# Interface substitutions in a minibinder against a Photobacterium VOC domain-containing protein

A loop leucine stood out on the target, a VOC domain-containing protein from Photobacterium, as a hydrophobic side chain in a site otherwise rich in glutamates and lysines. The starting design was a helical minibinder of 93 residues.

Target sequence: MEFTQTGIILKTEKYNHCVRFYSEILGLCLVSEKIEGEFRMSEFNFGGSYLLIETGGKASLEEKSSTENPTVLRFDIPDANIAIAYLQNHGVQTAYYTYDWANIIIIIDPDGNRIELKETK

Starting binder sequence: MEKEELEKALDEIEEALDKLEKKGYDLDELEDIADNFYYKYKGKPYGKKIKKVLEIMVSGGDSPYVTTSKEKVKERIKNARKEIKKVRKKIKQ

Folding the sequences together gives this model.
């Protein structure tokens, strides 16, 4: 098998909230948008791949369990302390764990999906 | 009393839903209402009874498929009000 590109599709009932979160809070570059009736899709650059945010799915008030969503988006970051301060200033709750090999920040997107921000030591 | 506090919380939620319906069934506003009330009440003894009402508002009722935003909001409000009615009946028992 030969792949010319890779990507992730996130279907969410909280489409507009997720689009703002990934673009305005996380700062992903919006590449394109599509509107077909009530269907919405936004494409973001995602570290050499793409992240598509689409209408659909099932949202949660809380972090989804690994049974509900076993996939975790991971972003590598240069400085965990700067990221925590930034996220908290924008009202994003953070959990922070330190390991011998990395510092990991856990945040939850508006749909309830787990995201890990990783600072390599 | 916990019963009186729960009745007042349910009244606040219904008032917010009434205002939303007058504004034209904006899905983003419905989801904001659910999130705001979730954080307001999650630490209360009766918070679990409210949580189910709010879950209905952020994730569709009986229809798992994408529909129009207006139809989605109307269905969620209808189902949330049904759940509120169930909670109120249990208070009176």
């Amino acid at each position: 098998m030969e792949f010319t590109q890779t990507g992730i599709i996130l279907k969410t009932e909280k489409y507009n909230h997720c689009v703002r979160f990934y673009s305005e809070i996380l700062g992903l570059c919006l590449v394109s948008e599509k509107i077909e009736g009530e269907f919405r899709m936004s494409e973001f650059n995602f570290g050499g791949s793409y992240l598509l945010i689409e209408t659909g799915g099932k949202a949660s008030l809380e972090e989804k369990s690994s049974t509900e969503n076993p996939t975790v988006l991971r972003f590598d970051i240069p400085d965990a302390n700067i990221a925590i301060a930034y996220l908290q200033n924008h009202g994003v709750q953070t959990a922070y764990y330190t390991y011998d090999w990395a510092n990991i920040i856990i945040i939850i997107d508006p749909d309830g999906n787990r995201i890990e921000l990783k600072e390599t030591k | 009393m916990e019963k009186e506090e729960l009745e007042k919380a349910l009244d606040e939620i219904e008032e917010a839903l009434d205002k939303l319906e007058k504004k034209g069934y904006d899905l983003d506003e419905l989801e904001d209402i659910a999130d705001n009330f979730y954080y307001k009440y999650k630490g209360k003894p009766y918070g679990k009874k409210i949580k189910k009402v709010l879950e209905i508002m952020v994730s569709g009722g009986d229809s798992p498929y994408v529909t129009t935003s207006k139809e989605k909001v109307k269905e969620r409000i209808k189902n949330a009000r049904k759940e509120i009615k169930k909670v109120r009946k249990k208070i009176k028992q």

All structures and effects came from computational prediction, and none was measured. Each mutant carried two binder substitutions and was compared with the reference, the best design up to that point.

## Helix 2 and the flanking polar contacts

Scoring of p.Asp32Glu with p.Asp35Tyr placed the mutant below the reference in predicted binding. In helix 2 of the binder, Asp32 had hydrogen-bonded to target His17, and Asp35 had formed a salt bridge with target Lys14. No reliable pose emerged. The longer glutamate may have overshot the histidine, while tyrosine offered no charge to the lysine.

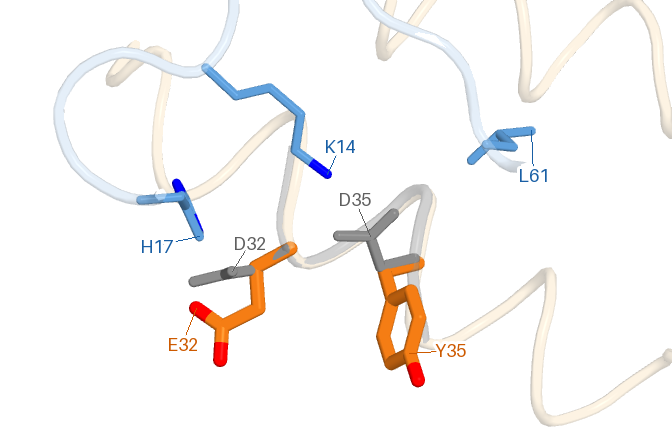
Binder p.Asp32Glu and p.Asp35Tyr, overlaid on the earlier pose near target Lys14, His17 and Leu61, with old side chains gray, new ones orange and target residues blue. Only one of the repeated predictions is pictured each time, with dashes for its possible hydrogen bonds; only those that persist from model to model count as bonds in the text.

Predicted affinity after p.Tyr38Arg and p.Arg76Asp stood below that of the reference. Binder Tyr38 had rested against target Leu61, and Arg76, in helix 4, had paired with target Glu13. The mutant's placement was uncertain, but an aspartate facing that glutamate would be expected to repel it.

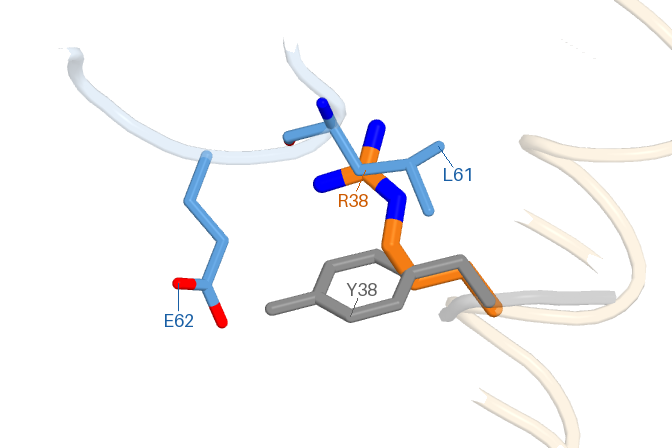
Binder p.Tyr38Arg, overlaid on the earlier pose, with target Leu61 and Glu62.

Following p.Asp32Leu and p.Thr68Arg, the complex showed impaired predicted binding. Leucine could not supply the hydrogen bond from binder Asp32 to target His17. Binder Thr68, in a loop, had lain against target Glu38. Arginine might have complemented that acid, but the model settled on no dependable arrangement.

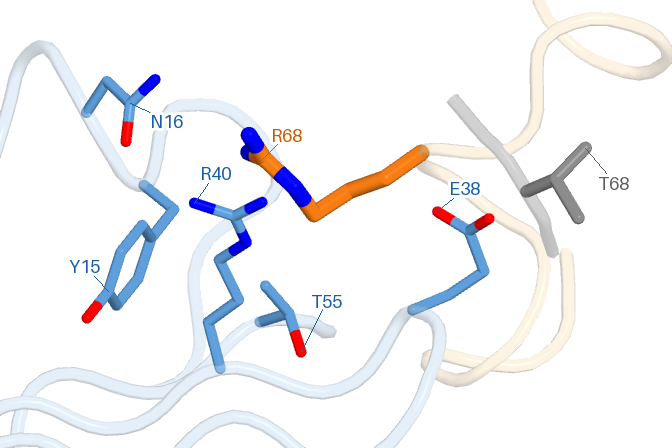
Binder p.Thr68Arg with target Tyr15, Asn16, Glu38, Arg40 and Thr55.

The pair p.Tyr39Phe and p.Thr68Val rendered the binder less potent in the model. Binder Tyr39, in helix 2, had only grazed target Gln93, while Thr68 had touched target Glu38. Each substitution removed a hydroxyl, and the pose became unreliable. These modest contacts did not explain the decline.

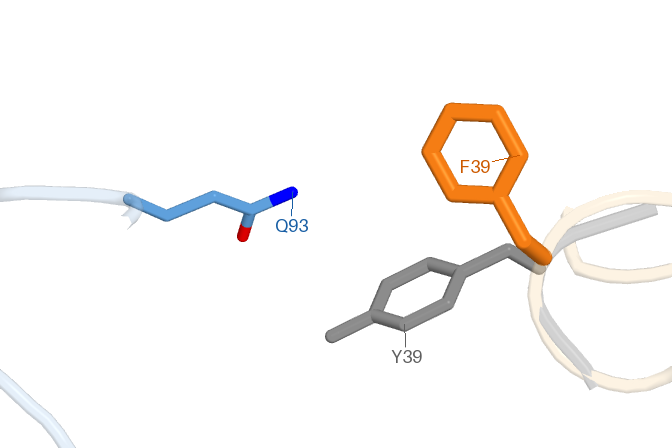
Binder p.Tyr39Phe, overlaid on the earlier pose, with target Gln93.

## The surface around target Glu13 and Leu61

Scoring put p.Val58Tyr with p.Arg76His below the reference in predicted binding. Binder Val58, in helix 3, had made hydrophobic contact with target Leu61, where tyrosine may have been too bulky. Histidine, shorter than arginine and mostly neutral, was a poor candidate for the salt bridge to target Glu13. The docking remained uncertain.

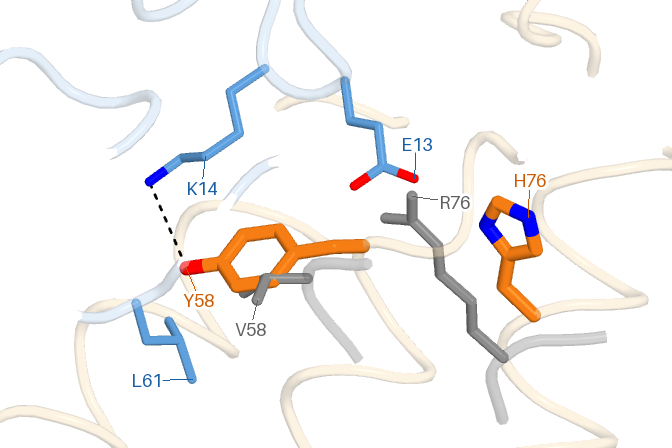
Binder p.Val58Tyr and p.Arg76His with target Glu13, Lys14 and Leu61.

Computed affinity after p.Leu27Ile and p.Ser59Pro fell below that of the reference. Binder Leu27, in helix 2, had brushed target Glu13, and the loop residue Ser59 had hydrogen-bonded to it. No trustworthy pose was obtained. Proline has neither a hydroxyl nor a backbone NH and could not have donated that bond.

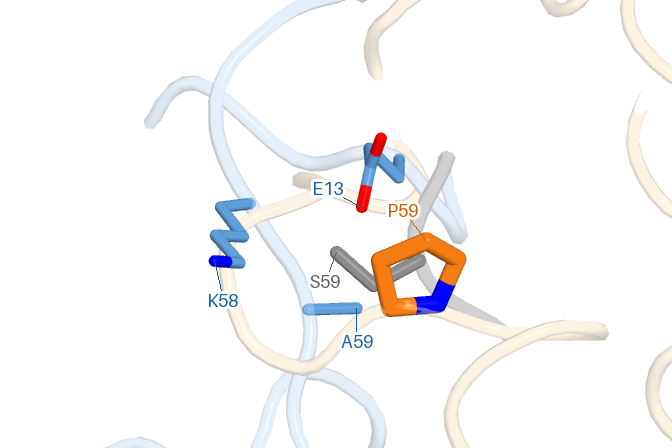
Binder p.Ser59Pro, overlaid on the earlier pose, with target Glu13, Lys58 and Ala59.

Following p.Asp35Ser and p.Tyr38Met, modelled binding was impaired. Serine removed the charge that had paired with target Lys14, and flexible methionine replaced the ring against target Leu61. The new contacts could not be assigned with confidence. As with tyrosine at binder position 35, loss of the acid was a plausible contributor.

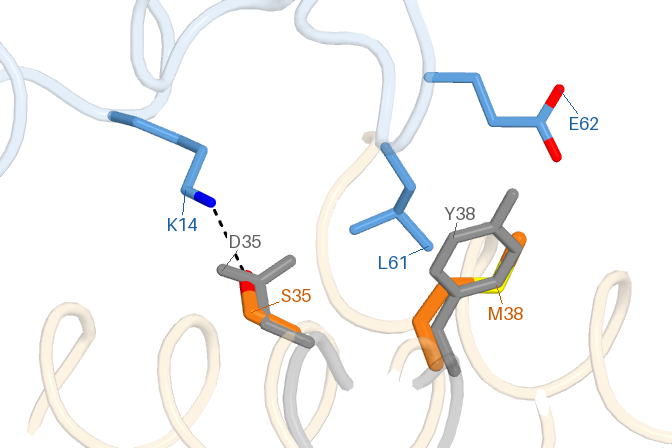
Binder p.Asp35Ser and p.Tyr38Met with target Lys14, Leu61 and Glu62.

The substitutions p.Glu31Trp and p.Lys42Arg, both in helix 2, made the binder far more potent in the prediction. Binder Glu31 had lain against target Lys14 and hydrogen-bonded to target His17. Trp31 instead hydrogen-bonded to target Glu13 and packed against that residue and target Lys14, Ala59, Ser60 and Leu61. Its indole offered a broad nonpolar face together with an NH donor, which suited this mixed surface. Binder Arg42 only skimmed target Gln93, where Lys42 had made no stable contact, so the tryptophan was the likelier cause, although it was not tested alone.

The pose shifted, costing the salt bridge from binder Asp28 to target Arg20 and the packing of binder Tyr38 and Glu55 against target Leu61. Both substitutions were carried into the new reference.

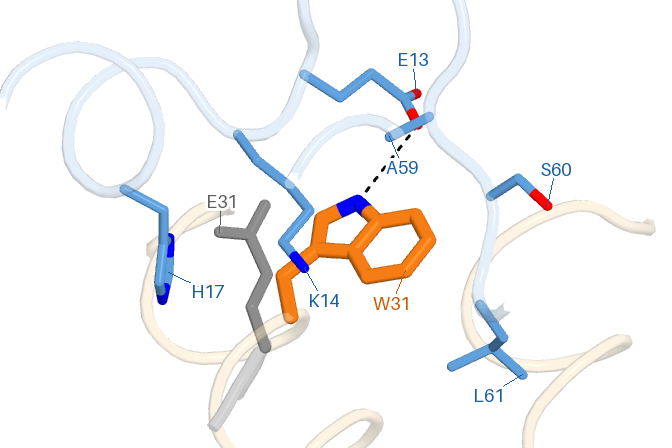
Binder p.Glu31Trp with target Glu13, Lys14, His17, Ala59, Ser60 and Leu61.

Scoring of p.Ala34Arg with p.Lys72Tyr left the mutant far below this reference in predicted binding. Binder Ala34, one helical turn from Trp31, had lightly touched target Leu61, and arginine may have crowded that space. In helix 4, tyrosine removed the charge with which Lys72 had bridged to target Glu13. The complex could not be reliably modelled.

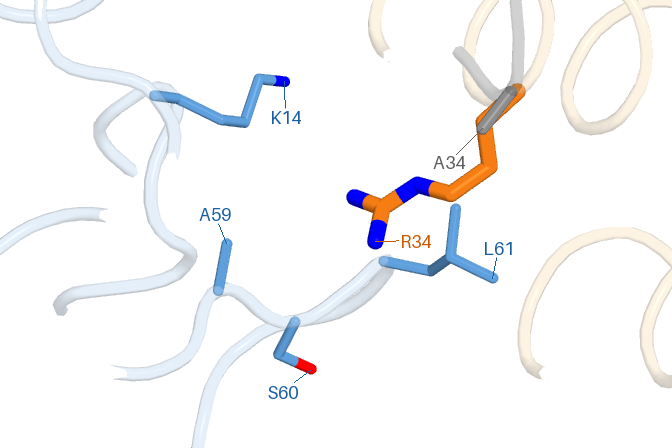
Binder p.Ala34Arg with target Lys14, Ala59, Ser60 and Leu61.

Expected affinity after p.Leu27Val and p.Arg76Phe stood far below that of the reference, and the pose was unresolved. Binder Leu27 had by then packed against target Glu13, which the shorter valine might not reach. Phenylalanine, like aspartate and histidine before it, lacked the long cationic side chain with which Arg76 had engaged the same glutamate.

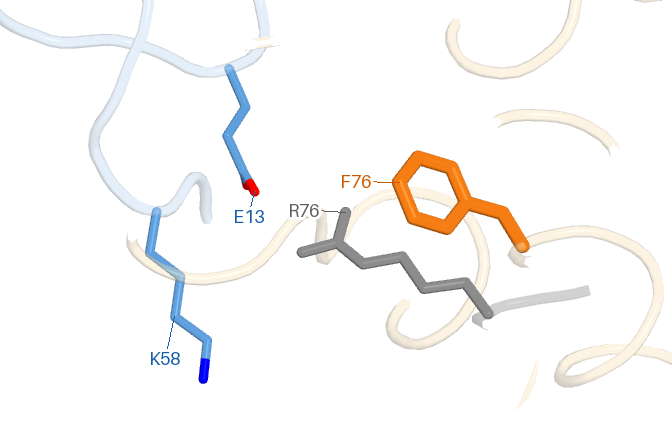
Binder p.Arg76Phe with target Glu13 and Lys58.

## Helix 3 and target Glu62

Following p.Leu27Tyr and p.Lys51Pro, the complex showed severely impaired predicted binding. Binder Tyr27 kept the packing against target Glu13 and added a hydrogen bond to its backbone. Pro51, however, lost the salt bridge from Lys51 to target Glu62 and may have distorted helix 3.

Binder Trp31 also stopped packing against target Glu13, and binder Ser69 lost its backbone hydrogen bond to target Glu38. New packing, from binder Tyr38 to target Leu61 and binder Tyr65 to target Phe39, evidently did not compensate.

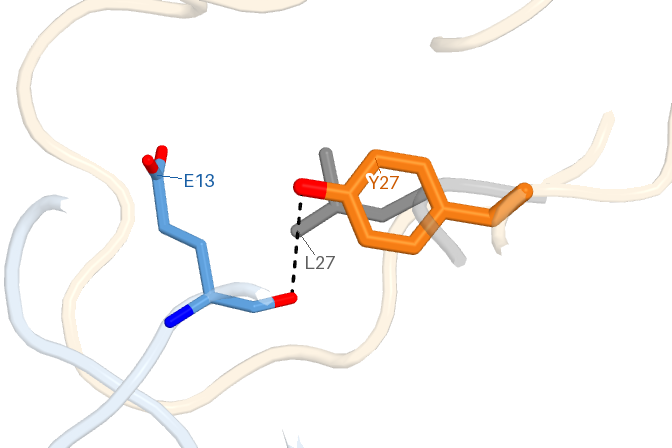
Binder p.Leu27Tyr with target Glu13.

Together, p.Ala34Gly and p.Glu55Lys rendered the binder more potent in the model. Binder Gly34, like alanine, made only glancing contact with target Leu61. In helix 3, Glu55 had also grazed that leucine, whereas Lys55 formed a salt bridge with target Glu62. The charge reversal probably helped by turning repulsion into attraction, though a contribution from glycine could not be excluded. This mutant became the reference.

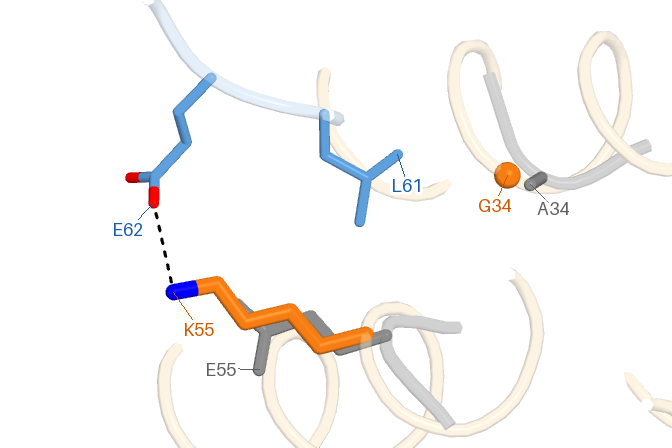
Binder p.Ala34Gly and p.Glu55Lys with target Leu61 and Glu62.

## Contacts with target Glu13, Glu38 and Lys58

Scoring ranked p.Trp31Gln with p.Ser69Leu far below the reference in predicted binding. Binder Gln31 retained only the packing against target Lys14, losing the hydrogen bond to target Glu13 and the contacts with target Ala59, Ser60 and Leu61. In helix 4, Leu69 kept the backbone hydrogen bond to target Glu38 but traded the serine side-chain bond for packing.

Binder Leu27 left target Glu13, binder Lys55 exchanged its salt bridge for contact with target Leu61, and binder Lys51 gained packing against target Glu62. The result was consistent with a need for the large ring at position 31, without isolating it.

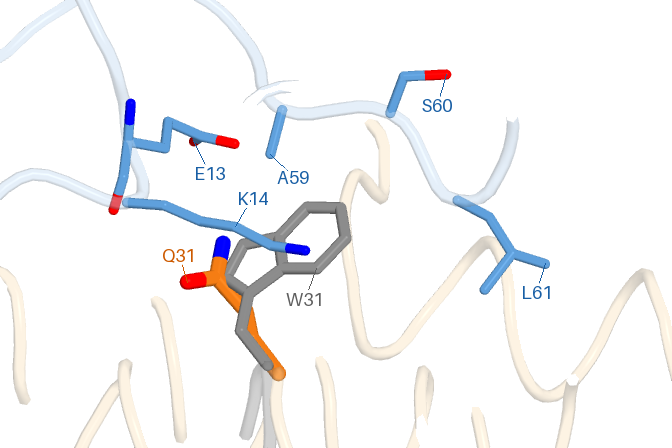
Binder p.Trp31Gln with target Glu13, Lys14, Ala59, Ser60 and Leu61.

Modelled affinity after p.Leu27Tyr and p.Asp62Ser lay far below that of the reference. Binder Tyr27 again packed against and hydrogen-bonded to target Glu13, while the loop residue Ser62 lost the salt bridge from Asp62 to target Lys58. The hydrogen bonds from binder Trp31 to target Glu13 and from binder Ser69 to target Glu38 also disappeared. In both Tyr27 mutants a Trp31 contact with that glutamate was lost, suggesting that the two rings competed for it.

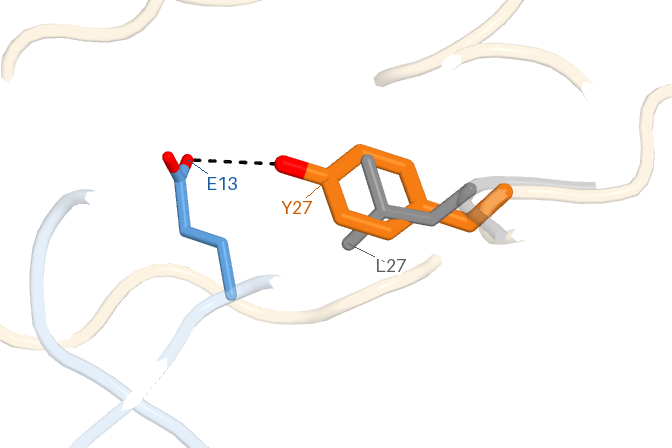
Binder p.Leu27Tyr beside target Glu13.

Following p.Glu4Lys and p.Gly61Asp, computed binding was impaired. Binder position 4, in helix 1, had no lasting target contact with either residue. Binder Gly61 had none either, and Asp61 just reached target Lys58. Salt bridges were lost from binder Asp62 to that lysine and from binder Lys72 to target Glu13. Replacing the flexible glycine may have reshaped its loop.

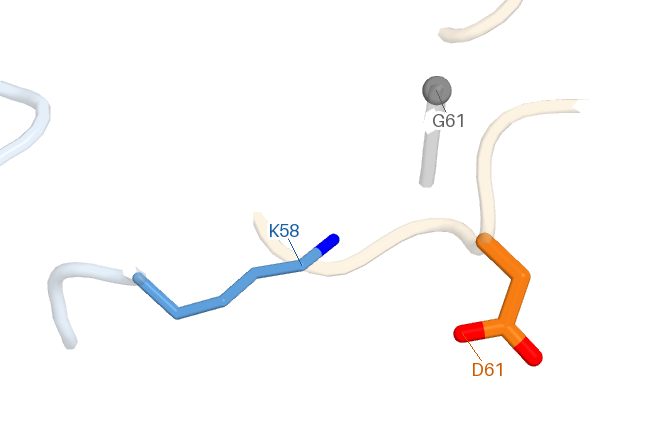
Binder p.Gly61Asp with target Lys58, the earlier binder overlaid on the new pose.

The pair p.Lys51Gln and p.Ser69Pro rendered the binder far less potent in the prediction. Neutral Gln51 did not maintain the contact that binder Lys51 had made with target Glu62. Binder Pro69, lacking both hydrogen-bond donors of serine, was left with a faint contact to target Glu38. The pose moved, and binder Asp62 and Lys72 lost their salt bridges to target Lys58 and Glu13, respectively.

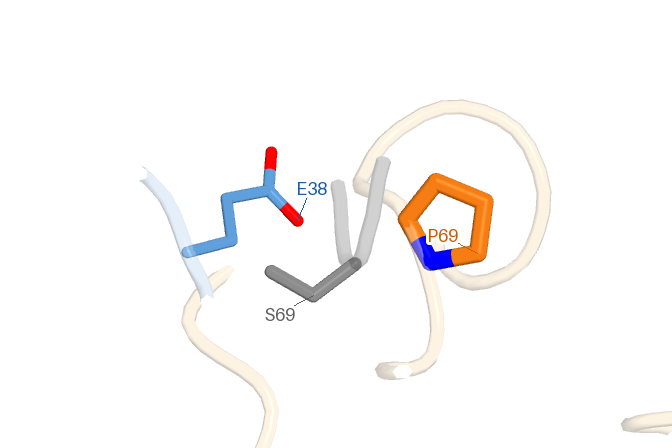
Binder p.Ser69Pro with target Glu38.

## The resulting interface

The best design carried p.Glu31Trp, p.Ala34Gly, p.Lys42Arg and p.Glu55Lys. Its predicted binding was far better than that of the starting design, and its interface was modelled with confidence.

Final binder sequence: MEKEELEKALDEIEEALDKLEKKGYDLDELWDIGDNFYYKYRGKPYGKKIKKVLKIMVSGGDSPYVTTSKEKVKERIKNARKEIKKVRKKIKQ

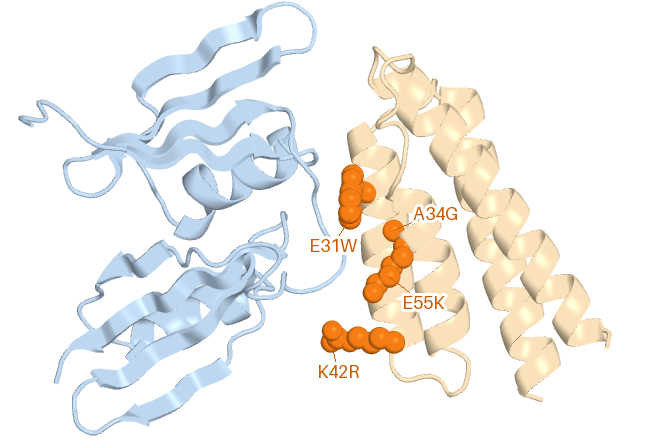
The whole final complex, with the target pale blue, the binder pale orange and side chains differing from the start as orange spheres.

The predictions favored a tryptophan at binder position 31, spanning target Lys14 and Ala59 to Leu61 and hydrogen-bonding to target Glu13. Around it they favored compact or aliphatic binder residues: a small residue at 34, Leu27 against target Glu13 and Val58 against target Leu61.

The preferred polar contacts complemented the target. Binder Lys72 and Arg76 met target Glu13, while binder Lys51 and Lys55, with the hydrogen bond of Tyr38, met target Glu62. Binder aspartates at 35 and 62 paired with target Lys14 and Lys58, and those at 28 and 32 hydrogen-bonded to target Asn16 and His17. Binder Ser69 held target Glu38 through both backbone and side chain.

Although paired substitutions left individual effects uncertain, the predictions argued against removing these charges, adding bulk at 27 or 34, replacing Gly61, or placing proline at 51, 59 or 69.